Scientist: A phenylalanine sits in a loop of our target, the ASCH domain-containing protein from Weeksellaceae, at a site that mixes hydrophobic strands with acidic loops. The binder is a nanobody, and both chains are numbered sequentially, with no antibody numbering scheme.

Target: MKKQLYLVLQKQWFNEILAGTKTEEYRNFTDHFINRLCILDEKEEIIGFKDYETVKFQMGYNKDAPQMIVECKKIYIAQDDGVEEKDLKPEHFFFVIVLGKILERKNC

Starting nanobody: EVQLVESGGGLVQPGGSLRLSCAASGFSILIYIMSWVRQAPGKGLEWIGRIFVLGGTDYNPSLESLVTISRDNSKNTLYLQMNSLRAEDTATYYCARKDLNSPNSGYYGFDYWGQGTTVTVSS

Modelled complex:
Amino acid sequence: MKKQLYLVLQKQWFNEILAGTKTEEYRNFTDHFINRLCILDEKEEIIGFKDYETVKFQMGYNKDAPQMIVECKKIYIAQDDGVEEKDLKPEHFFFVIVLGKILERKNC
Amino acid sequence: EVQLVESGGGLVQPGGSLRLSCAASGFSILIYIMSWVRQAPGKGLEWIGRIFVLGGTDYNPSLESLVTISRDNSKNTLYLQMNSLRAEDTATYYCARKDLNSPNSGYYGFDYWGQGTTVTVSS
């Protein structure tokens, strides 16, 4: 019954989260992630973020891949800091998933 | 730092029009829900309307025919166009930013406000 987000990571980023040196995860501001991360109204406008409690991370797609469950503290939209505000387009935004404690680990 | 600065207020005759501006700094107005709110002298806050991240707008039904909210990305600025102004539109007008993580109850879950600009509608 708890809301859980599922994401697959490359080895480097998985290991940095596991080690505690990476405390945020990022996803591009695409229709796919808008639908997965946002609450949309009947006109498909973003009115908030889904209340995920945890993120389940998987390292790659191999059988028995390492997995961990991590607290999801919040989700917000950020912008590419290399683009001036006047030049910003949708491809310059991204979701930030703020991570908390590692709650469970499997094969790692 | 996040700042919101309203401008464009002043004295206007009944039936007139006025465009208010809200210059934002420290964040992009494109990725927040931005609202206009007003407060008439001695009265409570009245929500006017908002512009969503994807560009749609939503208005207080009692004001919908009189106001239009827009934004200009190149200036990071929110606008409120007001038409057919009446004495009861005399108020201090504020722009406000809604944190998308706030509960979506009511019209007033704002994390930053401007200091306001005063509009006086008088003969």
């Amino acid at each position: 019954m708890k809301k859980q987000l599922y994401l697959v990571l490359q080895k480097q980023w998985f290991n940095e989260i596991l080690a505690g040196t990476k405390t945020e995860e990022y996803r591009n501001f695409t229709d796919h992630f808008i639908n997965r991360l946002c609450i949309l109204d009947e006109k498909e406008e973003i009115i908030g973020f889904k209340d995920y409690e945890t993120v389940k991370f998987q390292m790659g797609y191999n059988k028995d891949a390492p997995q961990m469950i991590v607290e999801c503290k919040k989700i917000y939209i950020a912008q590419d800091d290399g683009v001036e505000e006047k030049d910003l387009k949708p491809e310059h935004f991204f979701f930030v998933i703020v991570l908390g404690k590692i709650l469970e680990r499997k094969n790692c | 730092e996040v700042q919101l600065v309203e401008s464009g207020g002043g004295l206007v005759q009944p039936g007139g029009s006025l465009r208010l501006s809200c210059a934002a700094s420290g964040f992009s107005i494109l990725i927040y829900i931005m609202s206009w709110v007003r407060q008439a002298p001695g009265k409570g806050l009245e929500w006017i309307g908002r512009i969503f991240v994807l560009g749609g707008t939503d208005y207080n039904p009692s004001l919908e025919s009189l106001v239009t909210i827009s934004r200009d990305n190149s200036k990071n600025t929110l606008y409120l166009q007001m038409n057919s102004l009446r004495a009861e539109d005399t108020a201090t007008y504020y722009c406000a930013r809604k944190d998308l993580n706030s509960p979506n109850s009511g019209y007033y879950g704002f994390d930053y406000w401007g200091q306001g600009t005063t509009v006086t509608v008088s003969s």

How do they meet?

Colleague: Every structure and outcome here is a computed prediction, and none is an experimental measurement. That phenylalanine is target F93. The binder's L30 and I31, in CDR1, rest against it. In CDR2, F52, L54 and G56 meet the target around E45, while in CDR3, L100 and N101 lie against target F49. Each trial is compared with the parent sequence, the best design up to that point.

Scientist: What happens with F to I at position 27 in CDR1, together with N to D at position 101 in CDR3?

Colleague: The variant is expected to be a weaker binder, and it has no reliable pose. In the parent, binder F27 only grazes target E85, while N101 hydrogen-bonds to the backbone of target I75. Aspartate lacks asparagine's side-chain donor, which might matter, but either substitution could be responsible.

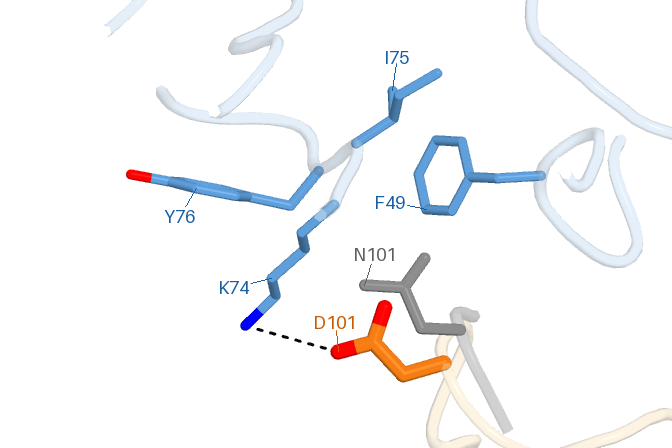
N to D at position 101 near target F49, K74 and I75, with the old side chain gray, the new one orange and target residues blue. Only one of the repeated predictions is pictured each time, with dashes for its possible hydrogen bonds; only those that persist from model to model count as bonds in the text.

Scientist: How about L to R at position 30 and I to L at position 31, both in CDR1?

Colleague: The modelled interface improves greatly, and both enter the parent sequence. Binder R30 keeps the contact with target F93, reaches L88 and forms a salt bridge with E85. Arginine plausibly suits this spot because its long stem can pack while its tip pairs with an acid. Binder L31 adds target A78 to I77 and F93. Elsewhere, binder I33 replaces L100 against target I47, and L100 gains a backbone hydrogen bond with target F49. The credit belongs to the pair.

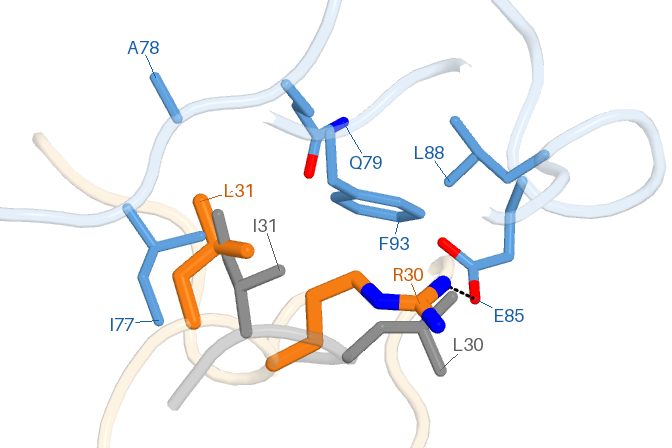
L to R at position 30 and I to L at position 31, with target I77, A78, E85, L88 and F93.

Scientist: And I to F at position 33, also in CDR1?

Colleague: That brings a large predicted loss. Binder I33 sits against target I47, and with phenylalanine the complex cannot be placed with confidence. The ring may be too bulky for that space.

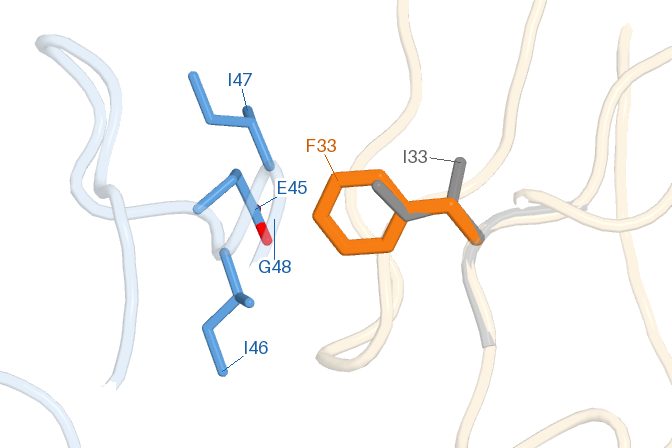
I to F at position 33, laid onto the parent's pose near target I46 and I47.

Scientist: What does F to K at position 52 do in CDR2?

Colleague: It is predicted to stabilize the complex, so K52 is carried forward. The phenylalanine lies against target E45 and I47. Lysine keeps E45, gives up I47 and forms a salt bridge with target D41, suggesting that this acidic loop favors a positive partner. Binder L54 trades contact with target I46 for a backbone hydrogen bond to E45, although binder D58 now sits near the like-charged target D41.

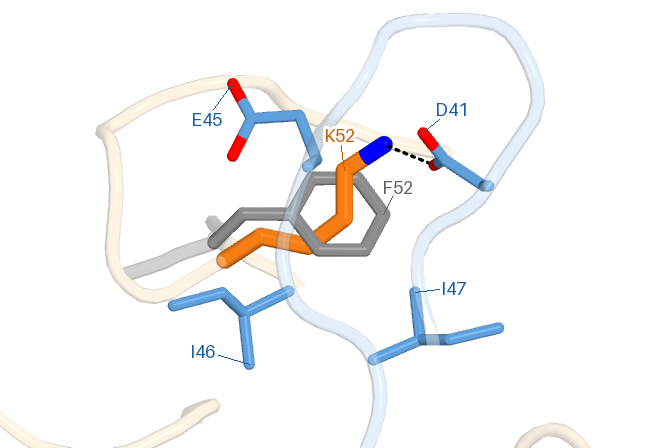
F to K at position 52, with target D41, E45 and I47.

Scientist: Suppose we combine L to S at position 31 with L to N at position 54.

Colleague: The pair underperforms badly in silico, with no dependable pose. Binder L31 normally covers target I77, A78 and F93, which a small polar serine would probably do poorly. Binder L54 makes a backbone hydrogen bond to target E45, and its share in the loss is unresolved.

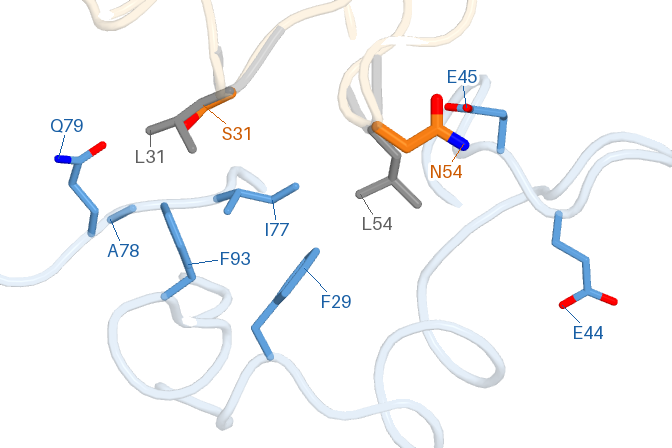
L to S at position 31 and L to N at position 54, laid onto the parent's pose near target E45, I77 and F93.

Scientist: What about R to L at position 30 with K to Y at position 52?

Colleague: The modelled interface deteriorates sharply. Leucine still touches target F93 and tyrosine touches target E45, but the salt bridges to E85 and D41 both disappear. A new hydrogen bond from binder S28 to target Q79 apparently cannot compensate.

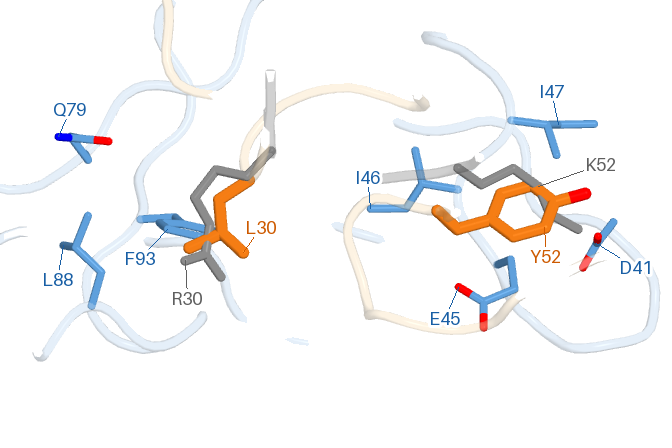
R to L at position 30 and K to Y at position 52, with target D41, E45 and F93.

Scientist: Take G to K at position 56 in CDR2 and L to F at position 100 in CDR3.

Colleague: A much weaker binder is expected, in a different pose. The backbone hydrogen bonds from binder G56 to target E45 and from binder L100 to target F49 are gone. The lysine finds no lasting partner, and the phenylalanine lands on target L88, K89 and P90. Either larger side chain might disrupt the original fit.

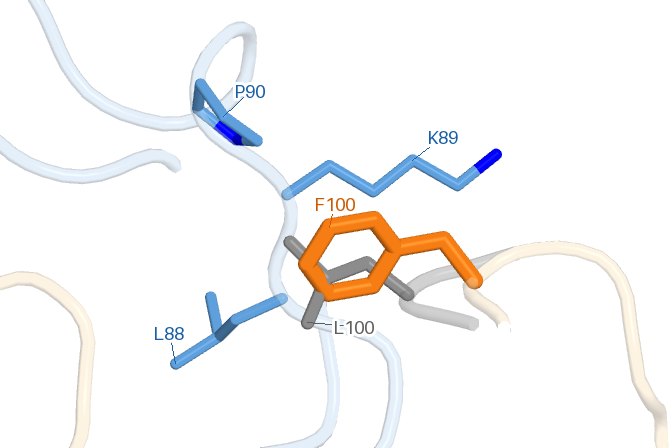
L to F at position 100 near target L88, K89 and P90, with the parent laid onto the new pose.

Scientist: How does K to Y at position 52 fare alone?

Colleague: It gives a predicted loss. Tyrosine lies against target E45 and I47, much as phenylalanine does, and forfeits the salt bridge to D41. Both aromatic residues trail lysine, which supports the inference that charge is worth more here than extra packing.

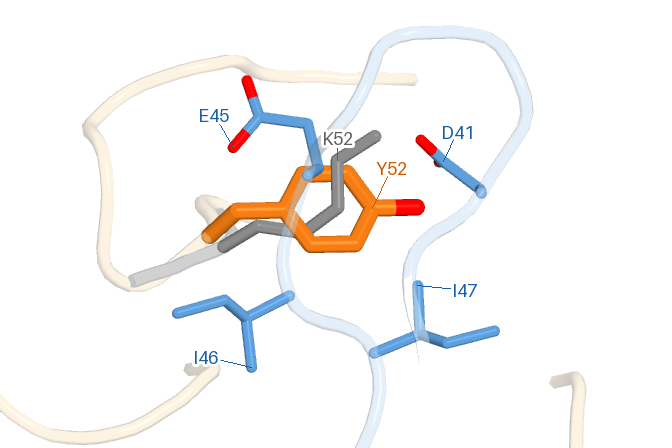
K to Y at position 52, with target D41, E45 and I47.

Scientist: And L to V at position 100?

Colleague: That is predicted to destabilize the complex severely, leaving its arrangement uncertain. Binder L100 lies along target G48 and F49 and pairs with the F49 backbone. Valine is shorter and branches closer to the main chain, so it may hinder that approach.

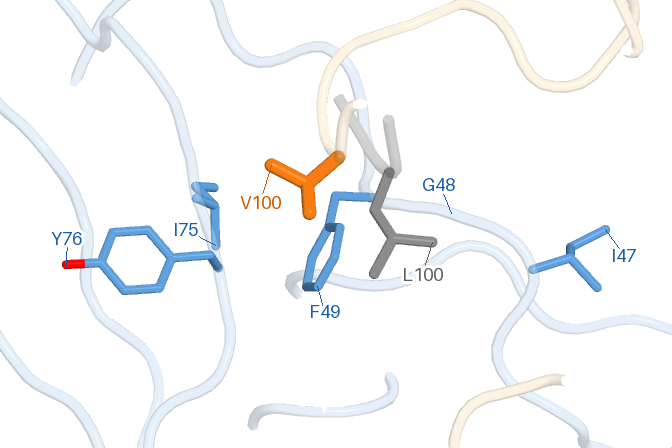
L to V at position 100, with target I47, G48 and F49.

Scientist: What comes of R to T at position 30 plus L to Y at position 31?

Colleague: The predicted loss is large, and no trustworthy pose emerges. Threonine cannot replace arginine's salt bridge to target E85, and tyrosine may crowd target I77, A78 and F93. This trial cannot separate those possibilities.

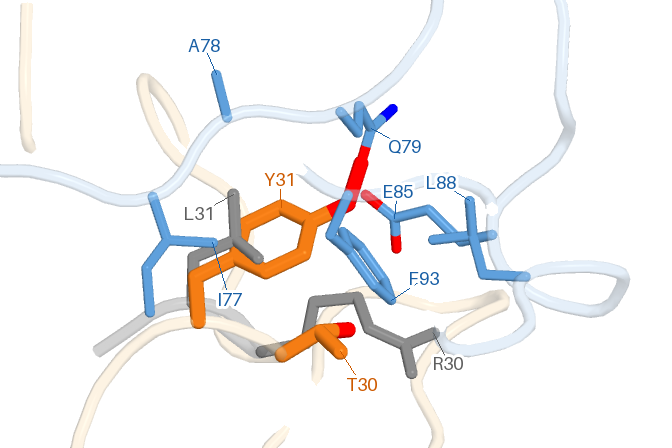
R to T at position 30 and L to Y at position 31, with target I77, A78, E85 and F93.

Scientist: Consider L to M at position 100 and S to D at position 105, both in CDR3.

Colleague: This variant outperforms the parent sequence in silico and replaces it. Binder M100 keeps the packing and backbone hydrogen bond with target F49, though it loses G48. Its flexible, unbranched side chain may fit easily along that strand. Binder S105 only brushes target I47, and D105 has no consistent contact, while binder L54 regains target I46. These small shifts don't reveal which substitution helps.

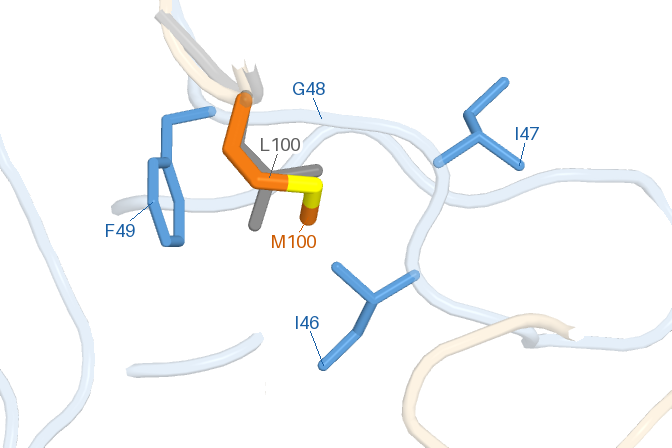
L to M at position 100, with target I47, G48 and F49.

Scientist: What is the effect of L to P at position 31?

Colleague: The modelled interface deteriorates greatly. Proline retains target I77 but loses A78 and F93, and binder L54 slips off target I46. Proline probably lacks the reach for this patch and may also constrain CDR1.

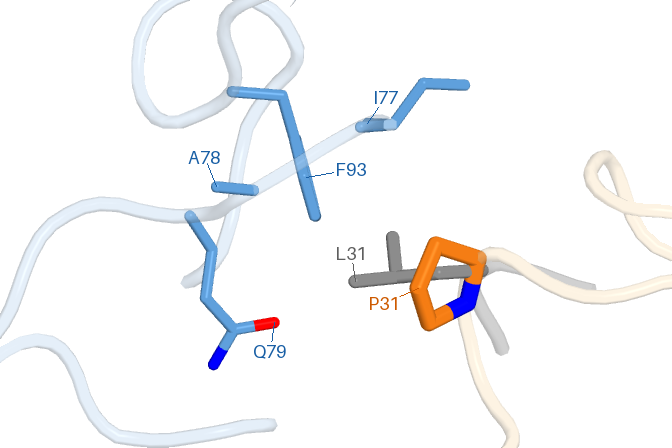
L to P at position 31, with target I77, A78 and F93.

Scientist: And R to F at position 30?

Colleague: It is expected to be a weaker binder. The ring keeps target F93 and adds L88, but the salt bridge to E85 is lost. As a single substitution, it suggests that arginine's charge contributes something hydrophobic contact does not replace.

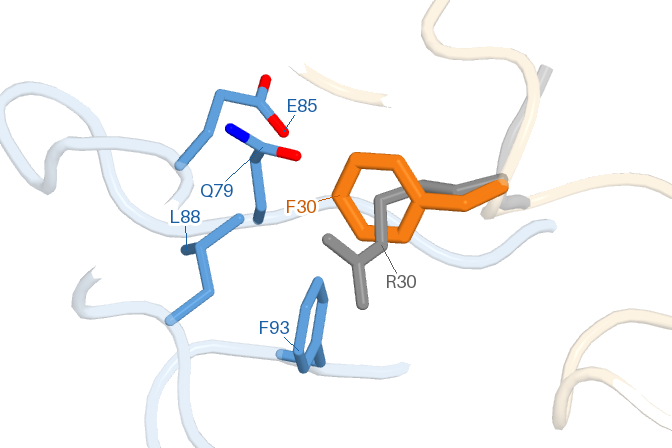
R to F at position 30, with target E85, L88 and F93.

Scientist: What if K to Y at position 52 accompanies N to Y at position 101?

Colleague: Together they underperform heavily in silico, without a credible pose. In the parent, binder K52 pairs with target D41, while N101 touches target K74 and bonds to the I75 backbone. Tyrosine at 52 is already unfavorable alone in an earlier parent, and the second tyrosine may add to the cost.

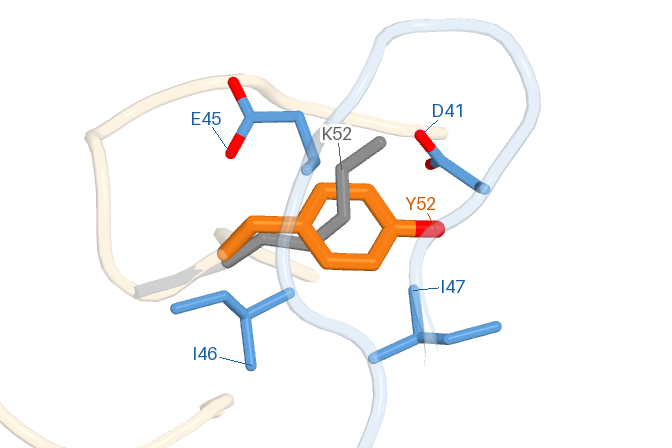
K to Y at position 52, laid onto the parent's pose near target D41 and E45.

Scientist: How about R to F at position 50 in CDR2?

Colleague: The substitution is predicted to destabilize the complex. Binder R50 scarcely reaches target I47, phenylalanine makes no persistent contact, and binder L54 gains packing against target E45. The contacts don't explain this result.

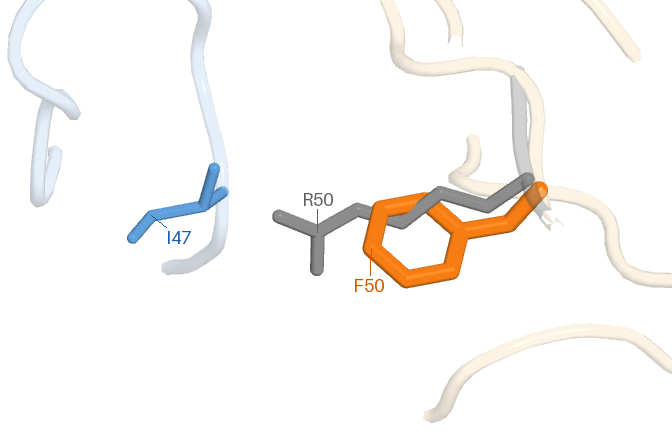
R to F at position 50, with target I47.

Scientist: What follows from R to L at position 30 with N to Y at position 101?

Colleague: A large predicted loss. Binder Y101 keeps target K74 and the bond to I75 while adding F49 and D51. Binder L30 touches target L88 and F93 but cannot pair with E85. The missing salt bridge is a plausible contributor, though the tyrosine may carry its own cost despite its wider contact.

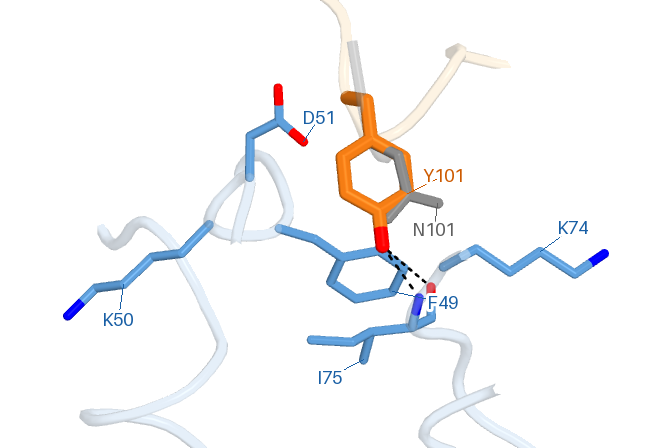
N to Y at position 101, with target F49, D51, K74 and I75.

Scientist: And K to N at position 52 with D to G at position 58, both in CDR2?

Colleague: That variant is expected to be a far weaker binder, and its placement is unresolved. Removing binder D58 could ease repulsion from target D41, but losing K52 removes the salt bridge to that same residue. Glycine might also loosen the loop, so the value of changing D58 alone stays unknown.

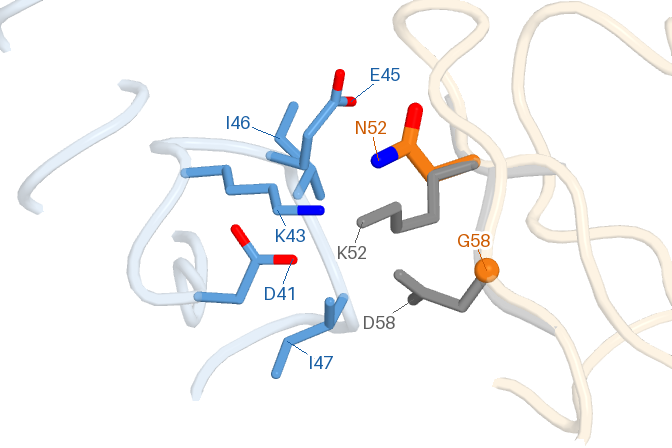
K to N at position 52 and D to G at position 58, laid onto the parent's pose near target D41 and E45.

Scientist: What about L to I at position 31 with N to S at position 104 in CDR3?

Colleague: The pair underperforms in silico. Isoleucine keeps target I77 and F93 but misses A78, while neither residue at binder position 104 holds a contact. That points toward leucine's shape fitting better, although an indirect effect of the serine remains possible.

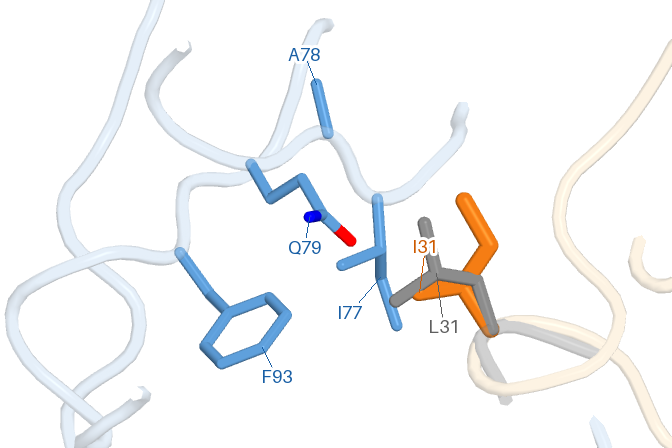
L to I at position 31, with target I77, A78 and F93.

Scientist: Which design ranks highest overall?

Colleague: The one carrying R30, L31, K52, M100 and D105. It is expected to be a much stronger binder than the start, and its interface is modelled with confidence.

Its sequence is: EVQLVESGGGLVQPGGSLRLSCAASGFSIRLYIMSWVRQAPGKGLEWIGRIKVLGGTDYNPSLESLVTISRDNSKNTLYLQMNSLRAEDTATYYCARKDMNSPNDGYYGFDYWGQGTTVTVSS

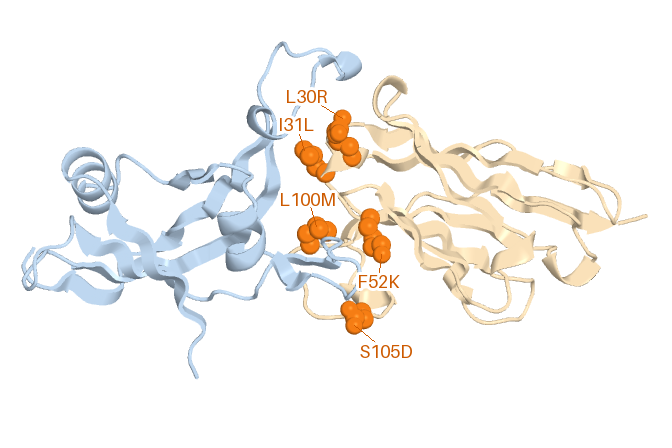
The whole final complex, with the target pale blue, the binder pale orange and side chains that differ from the start as orange spheres.

Scientist: So what does this target want from a binder?

Colleague: The predictions favor positive charges facing its acidic loops: arginine at binder position 30 for target E85, and lysine at 52 for target D41. On the hydrophobic surfaces they favor nonaromatic side chains of the appropriate shape: leucine at 31 against target I77, A78 and F93, isoleucine at 33 against target I47, and methionine or leucine at 100 beside target F49. The best model also keeps hydrogen bonds involving backbone, from binder L54 and G56 to target E45, from M100 to target F49, and from N101 to target I75.

They disfavor trading either salt bridge for hydrophobic contact, and they disfavor proline at binder position 31, phenylalanine at 33 or 50, and valine at 100. Every variant that introduces an aromatic ring ranks below its parent, often alongside another substitution, so matching charge and shape looks more useful here than adding bulk.